# Side-chain mutations in a minibinder against UbiX

UbiX is a bacterial flavin prenyltransferase that makes the prenylated flavin cofactor used by UbiD-family decarboxylases. The site studied here combined two loop segments with neighbouring helices, mixing hydrophobic side chains, prolines and charged residues. All structures were predicted, and the judgements of binding were computed from them rather than measured.

Target sequence: MSESKPGELTTGSTPISKELVVGVSGASGSIIAARLVSYLLEAGHRVHLVASKTGKLVAHDELEVPEGTRGVFPDMEHENLKEWGEKNFFAPFASGTAPIDGMVIVPCSMSTLASLAHGISDNLLKRAGEVMLKERRPLIIVPRESPLDRIHLRNMLTLSESGAVIIPPVLTFYQHPGDSVSEQVDFVVSRILDHLGISNELFHRWGSEA

Starting minibinder, 77 residues: GPEDKVDIVTFRQGQYVLIVVFAKDGKALIQAEADLKKKKILMAEFVEKYVNEFSKVTGLTKEDLIEIVEKEIKKLS

Here is the predicted structure of the unmutated complex.
């Protein structure tokens, strides 16, 4: 008989490894995607990474990746990481028969948001997102746009009503002058992980009492 | 009042809400995410050029826009 305390981590638990898709589209906030993928790999999860052409260009610019680098994150080699071209519809997660546990689109451009809201799946990233929706699997979308307009908000609502989780596009590192950029990124990543059902201690400093 | 100068659009998922305050001409002024359970703003972004234009016409400040968001949080809570 054990008198373990509620909420206390135990060393006897074996984490359940998940198989996840991470989509990167052409919007600001590539550091969030990089931090998320690193965390998932370090936690023992399998990650399928797919970027749109624009998503890769933005990520390379924001992360100052050397010219000629072929992948989205060139310093991120891991046995559990596989990167897929956006035109490769032979990827297993392009089909609902693949046992994918969930998908995150971070950052999500307004173009990708609109496409998903209207059933347009003309690249692998969008196809994977549509598979999550139709199979009722977790789809977490982190849009980034400023200024927002009402069309953007309607598309977010459409996807939310279809079962996606929208983590709002308000991501400014200038509204909390005591918080580091790293802490703000960790806040967003922790919310993504919560919606994927992945226990984490990445960030509980903000607004969490548990 | 200040609320007569704006349109407010909200997008709620559970305890979190995205609040966007638009000038009457449709330009976004502030985009904020709030925690309705804790009744506080988590993150906010001003659209600086539109806020500047709006302030010249209306006399309303960024602090007034935050107050509008805070009132909306209270109303939604």
């Amino acid at each position: 008989m054990s008198e373990s305390k509620p909420g206390e981590l135990t060393t006897g638990s074996t984490p359940i490894s998940k198989e996840l898709v991470v989509g990167v589209s052409g919007a600001s906030g590539s550091i969030i995607a990089a931090r998320l993928v690193s965390y998932l790999l370090e936690a023992g999860h399998r990650v399928h990474l797919v970027a749109s052409k624009t998503g890769k260009l933005v990520a390379h610019d924001e992360l100052e990746v050397p010219e000629g680098t072929r992948g989205v994150f060139p310093d991120m080699e891991h046995e559990n990481l596989k990167e897929w071209g956006e035109k490769n519809f032979f990827a297993p997660f392009a089909s609902g028969t693949a046992p994918i546990d969930g998908m995150v689109i971070v950052p999500c451009s307004m173009s990708t948001l609109a496409s998903l809201a209207h059933g347009i799946s003309d690249n692998l990233l969008k196809r994977a997102g549509e598979v999550m929706l139709k199979e009722r699997r977790p789809l977490i979308i982190v849009p980034r746009e400023s200024p927002l307009d009402r069309i953007h908000l309607r598309n977010m609502l459409t996807l939310s009503e279809s079962g996606a989780v929208i983590i709002p596009p308000v991501l400014t590192f200038y509204q909390h002058p005591g918080d580091s950029v790293s802490e703000q990124v960790d806040f967003v990543v922790s919310r993504i992980l919560d919606h994927l059902g992945i226990s984490n201690e990445l960030f509980h400093r903000w607004g969490s009492e548990a | 009042g200040p609320e007569d100068k704006v349109d407010i659009v909200t997008f709620r998922q559970g305890q979190y809400v995205l609040i966007v305050v638009f000038a009457k001409d449709g330009k976004a002024l502030i985009q904020a995410e709030a925690d309705l359970k804790k009744k506080k703003i988590l993150m906010a972004e001003f659209v600086e050029k539109y806020v500047n234009e709006f302030s010249k016409v209306t006399g309303l400040t960024k602090e007034d826009l935050i107050e509008i968001v805070e009132k909306e949080i209270k109303k939604l809570s």

The binder presented four strands to the site. Its first two lay against the target helix carrying R150 and L153 and the segment around I166 and P168, while the third and fourth reached the E145–L148 loop, V170, F187 and R191. Below, residues numbered above 77 belong to the target and all others to the binder. Each candidate was made from the running best, initially the starting design, and compared with it.

## E45K

Binder E45, on strand 4, formed a salt bridge with target R144, hydrogen-bonded to S146 and rested against T172. With lysine there, the modelled interaction became weaker. K45 only grazed S146, and the Q13–I166 hydrogen bond and M43–Q184 contact also disappeared. A positive side chain was probably a poor partner for this arginine-flanked patch.

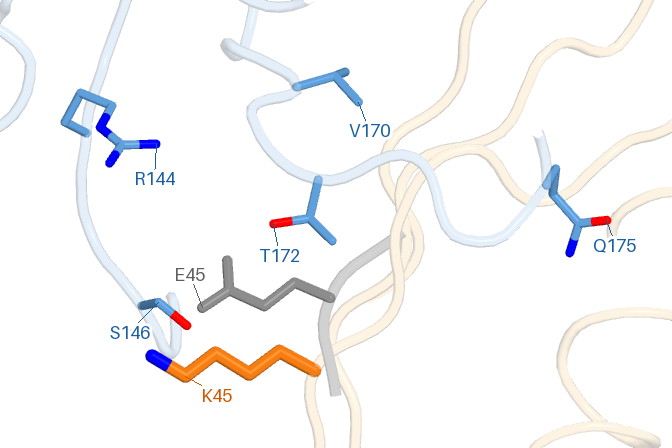
E45K beside target R144, S146 and T172, with the old side chain gray, the new one orange and target residues blue. Each close-up shows one of several predicted models, with close polar atoms joined by dashes; the discussion ignores those that don't recur across predictions.

## F46E

F46, next along strand 4, had no persistent contact with the target. Glutamate was expected to reduce affinity. It made no lasting contact either, but the Q31–E145 hydrogen bond and the L42–F187 and M43–Q184 contacts were lost. The effect seemed indirect, perhaps because phenylalanine supported the binder's own fold.

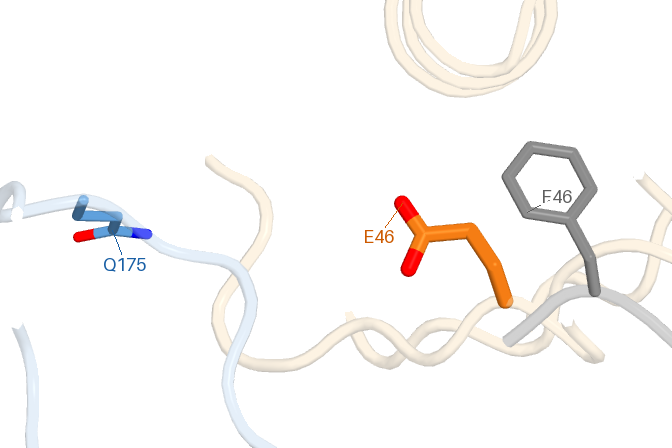
F46E near target Q175.

## Q31M

On strand 3, Q31 hydrogen-bonded to the backbone of target E145 and L148 and lay against the L148 side chain. Methionine made the modelled interaction much weaker. M31 touched L148 and P168 in a shifted pose, where new contacts with H195 appeared and V9 lost L153. Lacking an amide, methionine could not hold the loop backbone, which may have let the binder slide.

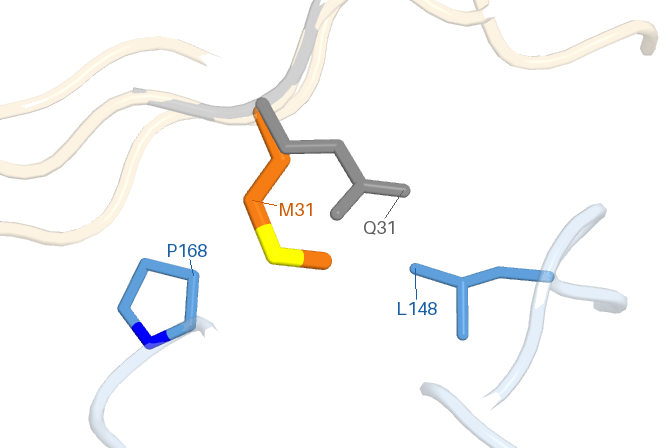
Q31M with target L148 and P168.

## A32I

A32, also on strand 3, only brushed target V170. Isoleucine was predicted to be very harmful, and the complex could no longer be modelled with confidence. Crowding by the larger, branched side chain was a possible cause, though no reliable contacts were available to show it.

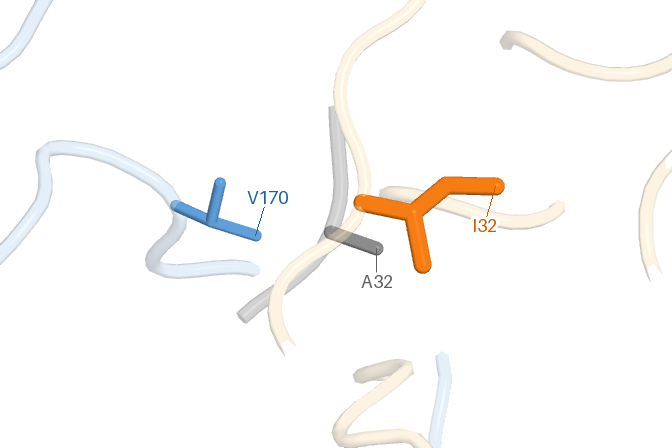
A32I near target V170.

## D7I

D7, on strand 1, formed a salt bridge with target R150. Its replacement by isoleucine was expected to reduce affinity sharply. No dependable binding arrangement emerged, suggesting that the charge pair, which a hydrocarbon cannot form, helped to locate this edge of the binder.

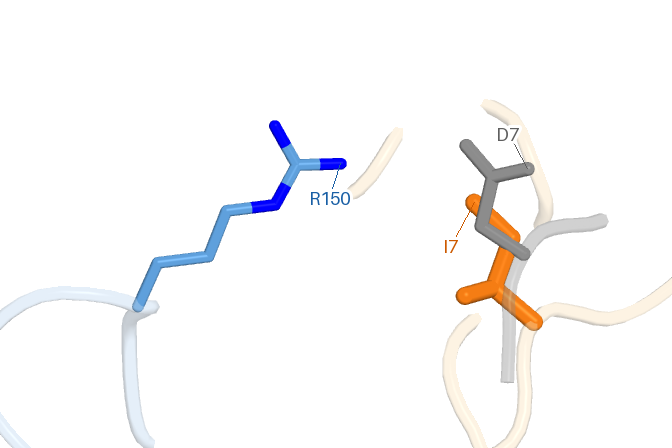
D7I beside target R150.

## L18Q

From strand 2, L18 packed against target P168 and P169. The modelled interaction weakened with glutamine. Q18 retained P168 but lost P169, and its polar amide was probably a poorer match for the nonpolar proline rings.

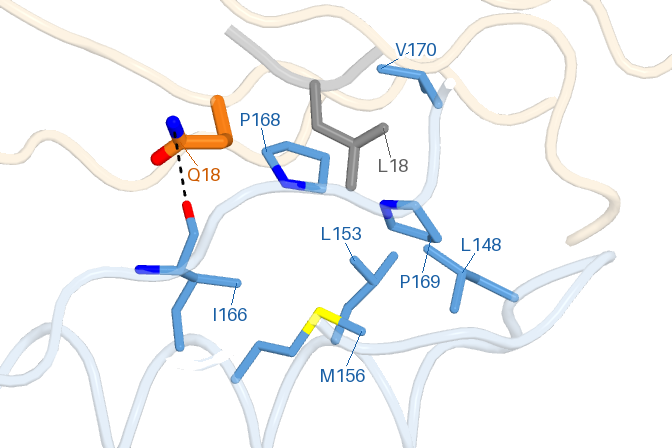
L18Q among target L148, I166, P168 and P169.

## M43L

M43, on strand 4, touched target V170, L171, Q184 and W206. Leucine was predicted to be harmful. L43 kept V170 and L171 and gained T172, but no longer reached Q184 or W206. The L18–P168 and L42–F187 contacts and the E45–R144 salt bridge also went. Methionine's length and flexibility may have mattered beyond its hydrophobicity.

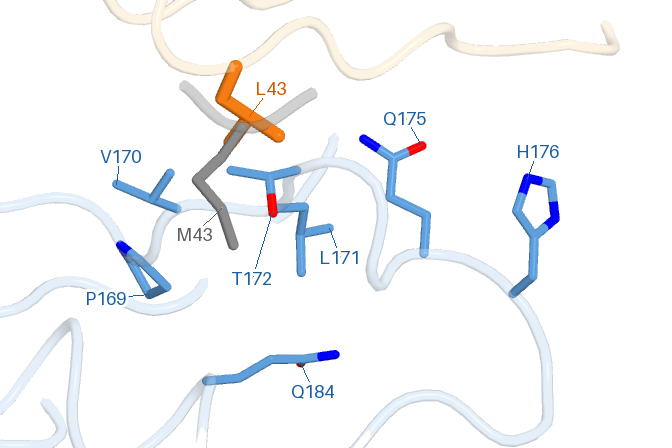
M43L with target V170, L171, T172 and Q184.

## F22L

The ring of F22, on strand 2, lay across target D149, R150 and L153. Leucine gave a weaker modelled interaction. L22 reached only L153, while the Q31–E145 hydrogen bond and E45–R144 salt bridge were lost. The smaller side chain apparently could not cover the start of the helix as a flat ring did.

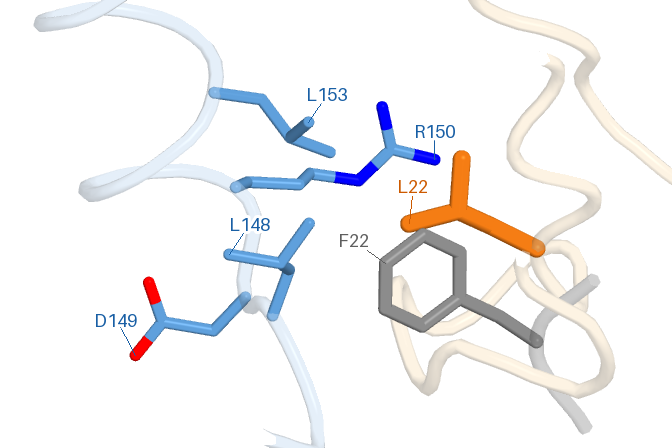
F22L against target D149, R150 and L153.

## I41H

I41, on strand 4, made only glancing contact with target H176. Histidine was expected to lower affinity greatly, and the prediction yielded no trustworthy placement of the binder. So marginal a contact did not explain this, although a polar ring might have disturbed hydrophobic packing within the binder.

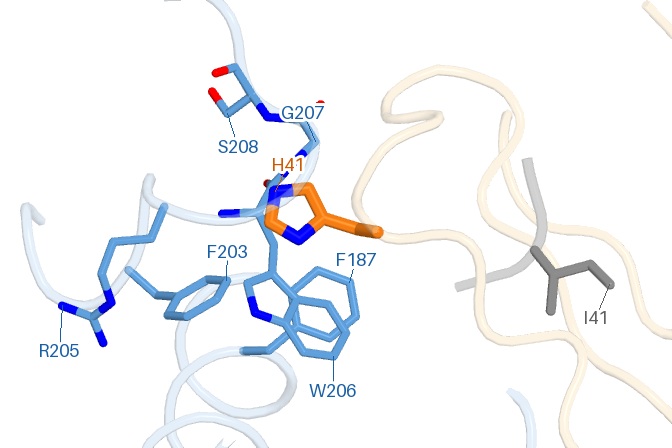
I41H near target F187, F203 and W206.

## V47I

V47, in the loop after strand 4, rested on target P147. With isoleucine the modelled interaction grew stronger, and this candidate became the running best. I47 had the same partner, so the likely benefit was fuller coverage of the proline by the added methylene group.

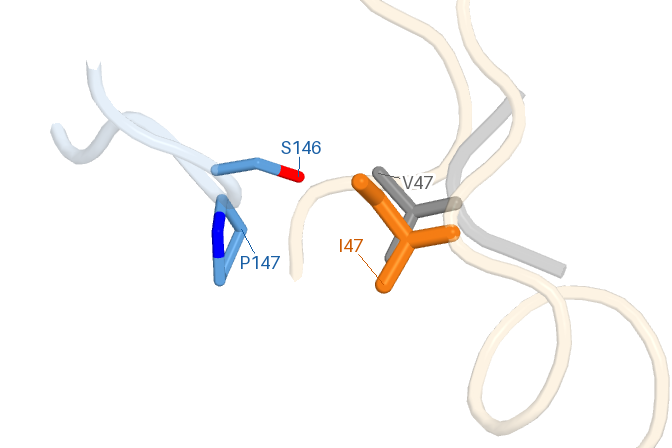
V47I beside target S146 and P147.

## I47F

The next candidate replaced I47, which lay against target P147, with phenylalanine. This was predicted to be harmful, and isoleucine was retained. F47 still touched P147, so the contacts alone did not account for the difference. Together, the variants suggested a preference for a medium-sized aliphatic side chain over a bulky ring.

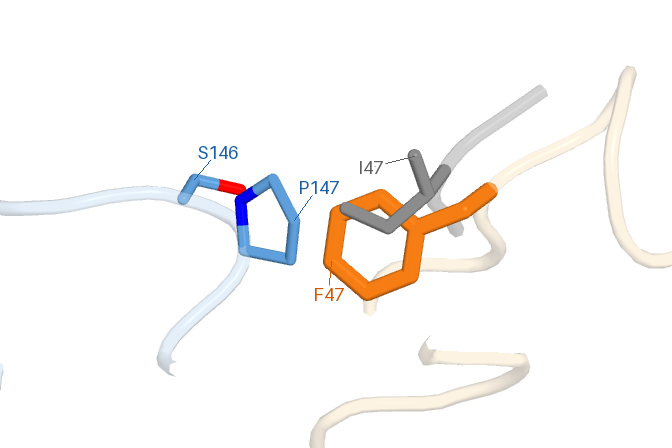
I47F beside target S146 and P147.

## A28N

A28, in a binder loop, scarcely reached target P147 and L148. Asparagine was expected to enhance affinity and joined I47 in the running best. N28 packed against P147 and hydrogen-bonded to the L148 backbone. Its short amide probably turned a near miss into a specific attachment to the loop that Q31 already held.

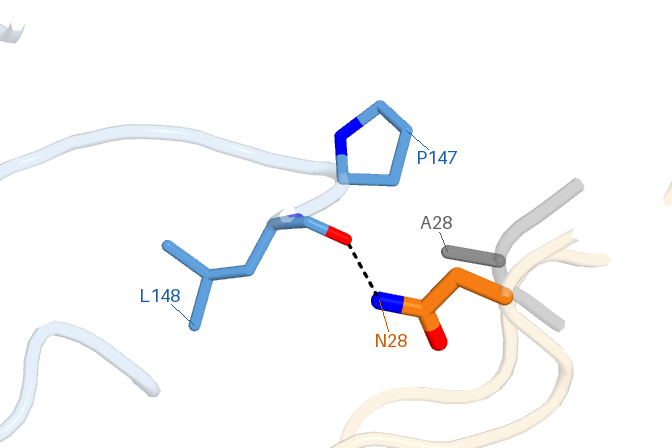
A28N with target P147 and L148.

## F22S

F22, still covering target D149, R150 and L153, was changed to serine. The modelled interaction became far weaker, with no convincing bound arrangement. Serine offered even less surface than leucine, supporting the inference that this patch needed broad nonpolar cover.

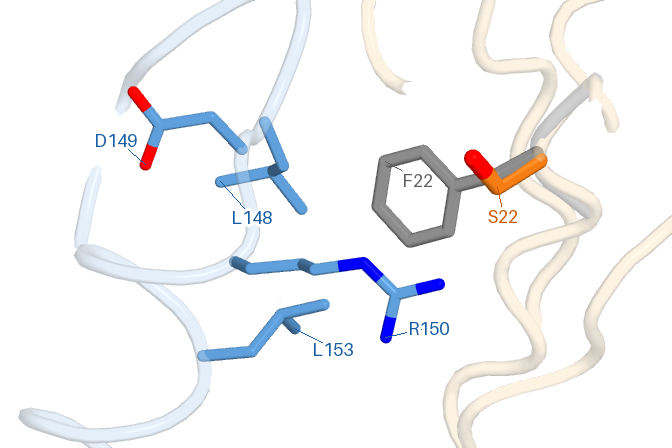
F22S near target D149, R150 and L153.

## Q13L

In the running best, Q13 on strand 1 hydrogen-bonded to target S160 and touched V165. Leucine was expected to reduce affinity. L13 exchanged these partners for I167, and L42 lost F187. The new hydrophobic contact apparently did not compensate for those given up.

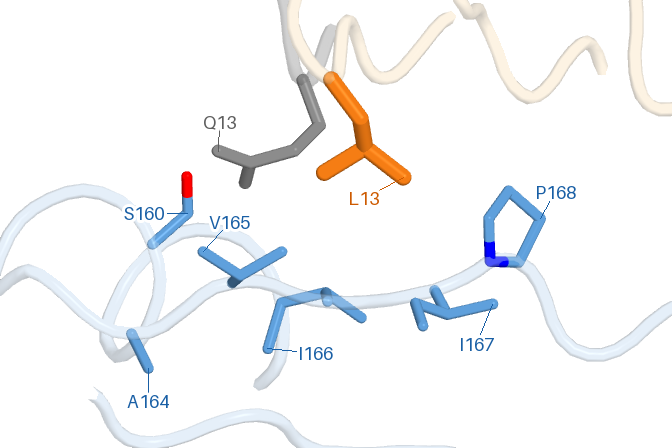
Q13L with target S160, V165 and I167.

## F22Y

Tyrosine added a hydroxyl to the F22 ring that spanned target D149, R150 and L153. The mutation was predicted to be harmful. Y22 kept R150 and L153 and hydrogen-bonded to the L148 backbone, and L42 gained W206, but contact with D149 was lost. Accommodating the hydroxyl may have displaced the ring, so an added hydrogen bond did not guarantee a predicted gain.

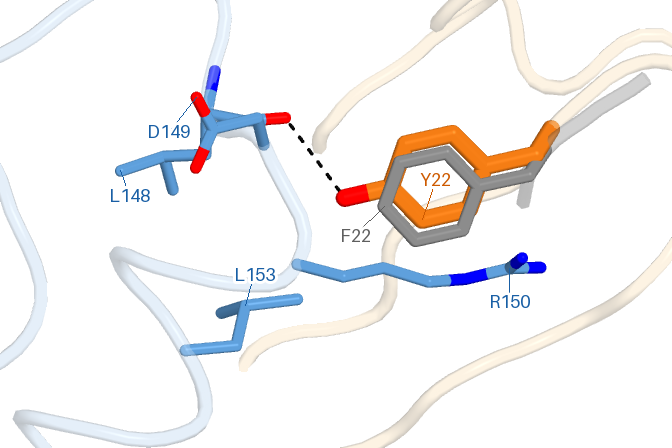
F22Y with target L148, D149, R150 and L153.

## E45R

By this stage E45 hydrogen-bonded to target S146 and touched T172, without its earlier salt bridge. Arginine weakened the modelled interaction. R45 merely lay against S146, and the L18–L148 and L42–F187 contacts disappeared. Like lysine, it gave up the serine hydrogen bond, suggesting that a long cation did not suit the place held by the carboxylate.

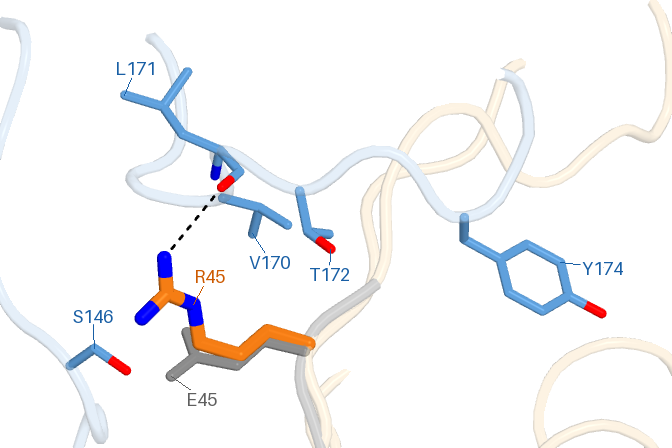
E45R near target S146, V170 and T172.

## E33T

E33, on strand 3, formed a salt bridge with target R191. Threonine was predicted to be helpful and was carried forward. T33 packed against P168 and V170 and hydrogen-bonded to the P169 backbone. The pose shifted, bringing Q13 onto P168 and moving L18 from P168 to P169. A short side chain bearing both methyl and hydroxyl groups probably fitted this stretch closely enough to outweigh the lost charge pair.

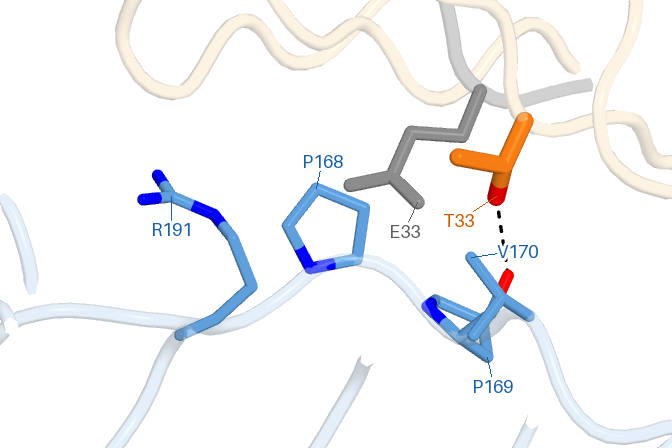
E33T with target P168, P169, V170 and R191.

## L42M

L42, on strand 4, contacted target V170 and F187. Methionine left the modelled interaction essentially unchanged, and leucine was kept. M42 had the same partners, suggesting that either hydrophobic side chain could fill this space.

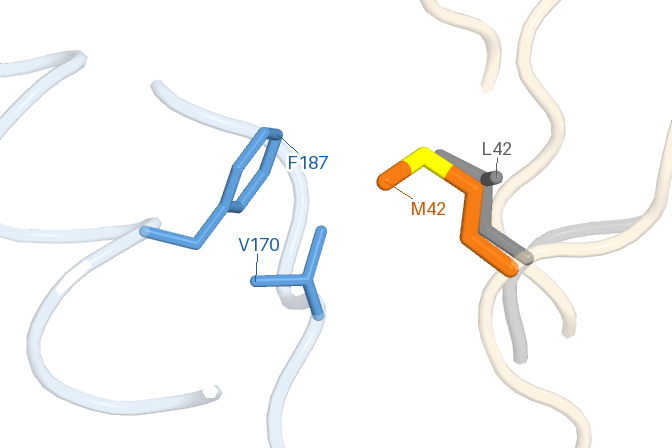
L42M against target V170 and F187.

## The final design

The best design overall carried A28N+E33T+V47I. Its interface was predicted with confidence, and its modelled interaction was much stronger than that of the starting design.

Final sequence: GPEDKVDIVTFRQGQYVLIVVFAKDGKNLIQATADLKKKKILMAEFIEKYVNEFSKVTGLTKEDLIEIVEKEIKKLS

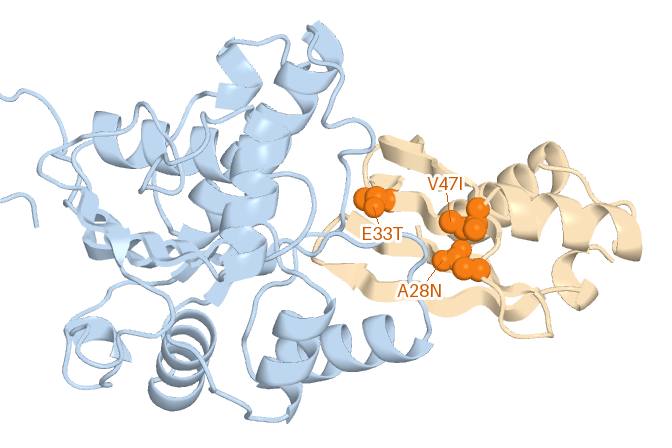
The final complex, with the target pale blue, the binder pale orange and the side chains that differ from the start as orange spheres.

## What the target asked of a binder

At the target's R150–L153 helix, the predictions favored an acidic residue at binder position 7 and phenylalanine at 22. V9, F11 and V20 also covered this helix but were not varied. At the E145–L148 loop, they favored amides at 28 and 31 to engage the backbone, glutamate at 45 beside S146, and isoleucine at 47 against P147. Along V165–T172, the preferred residues were glutamine at 13, leucine at 18, threonine at 33 and methionine at 43, with either leucine or methionine at 42 against V170 and F187.

The predictions argued against positive charge at 45, a bulky ring at 47, a polar amide at 18, smaller or hydroxyl-bearing residues at 22, and hydrophobic replacements at 7, 13 and 31. They also favored keeping A32, I41 and F46, despite their little direct contact with the target. Overall, they favored close nonpolar packing on the prolines and helix, secured by polar side chains able to reach the target's loop backbone.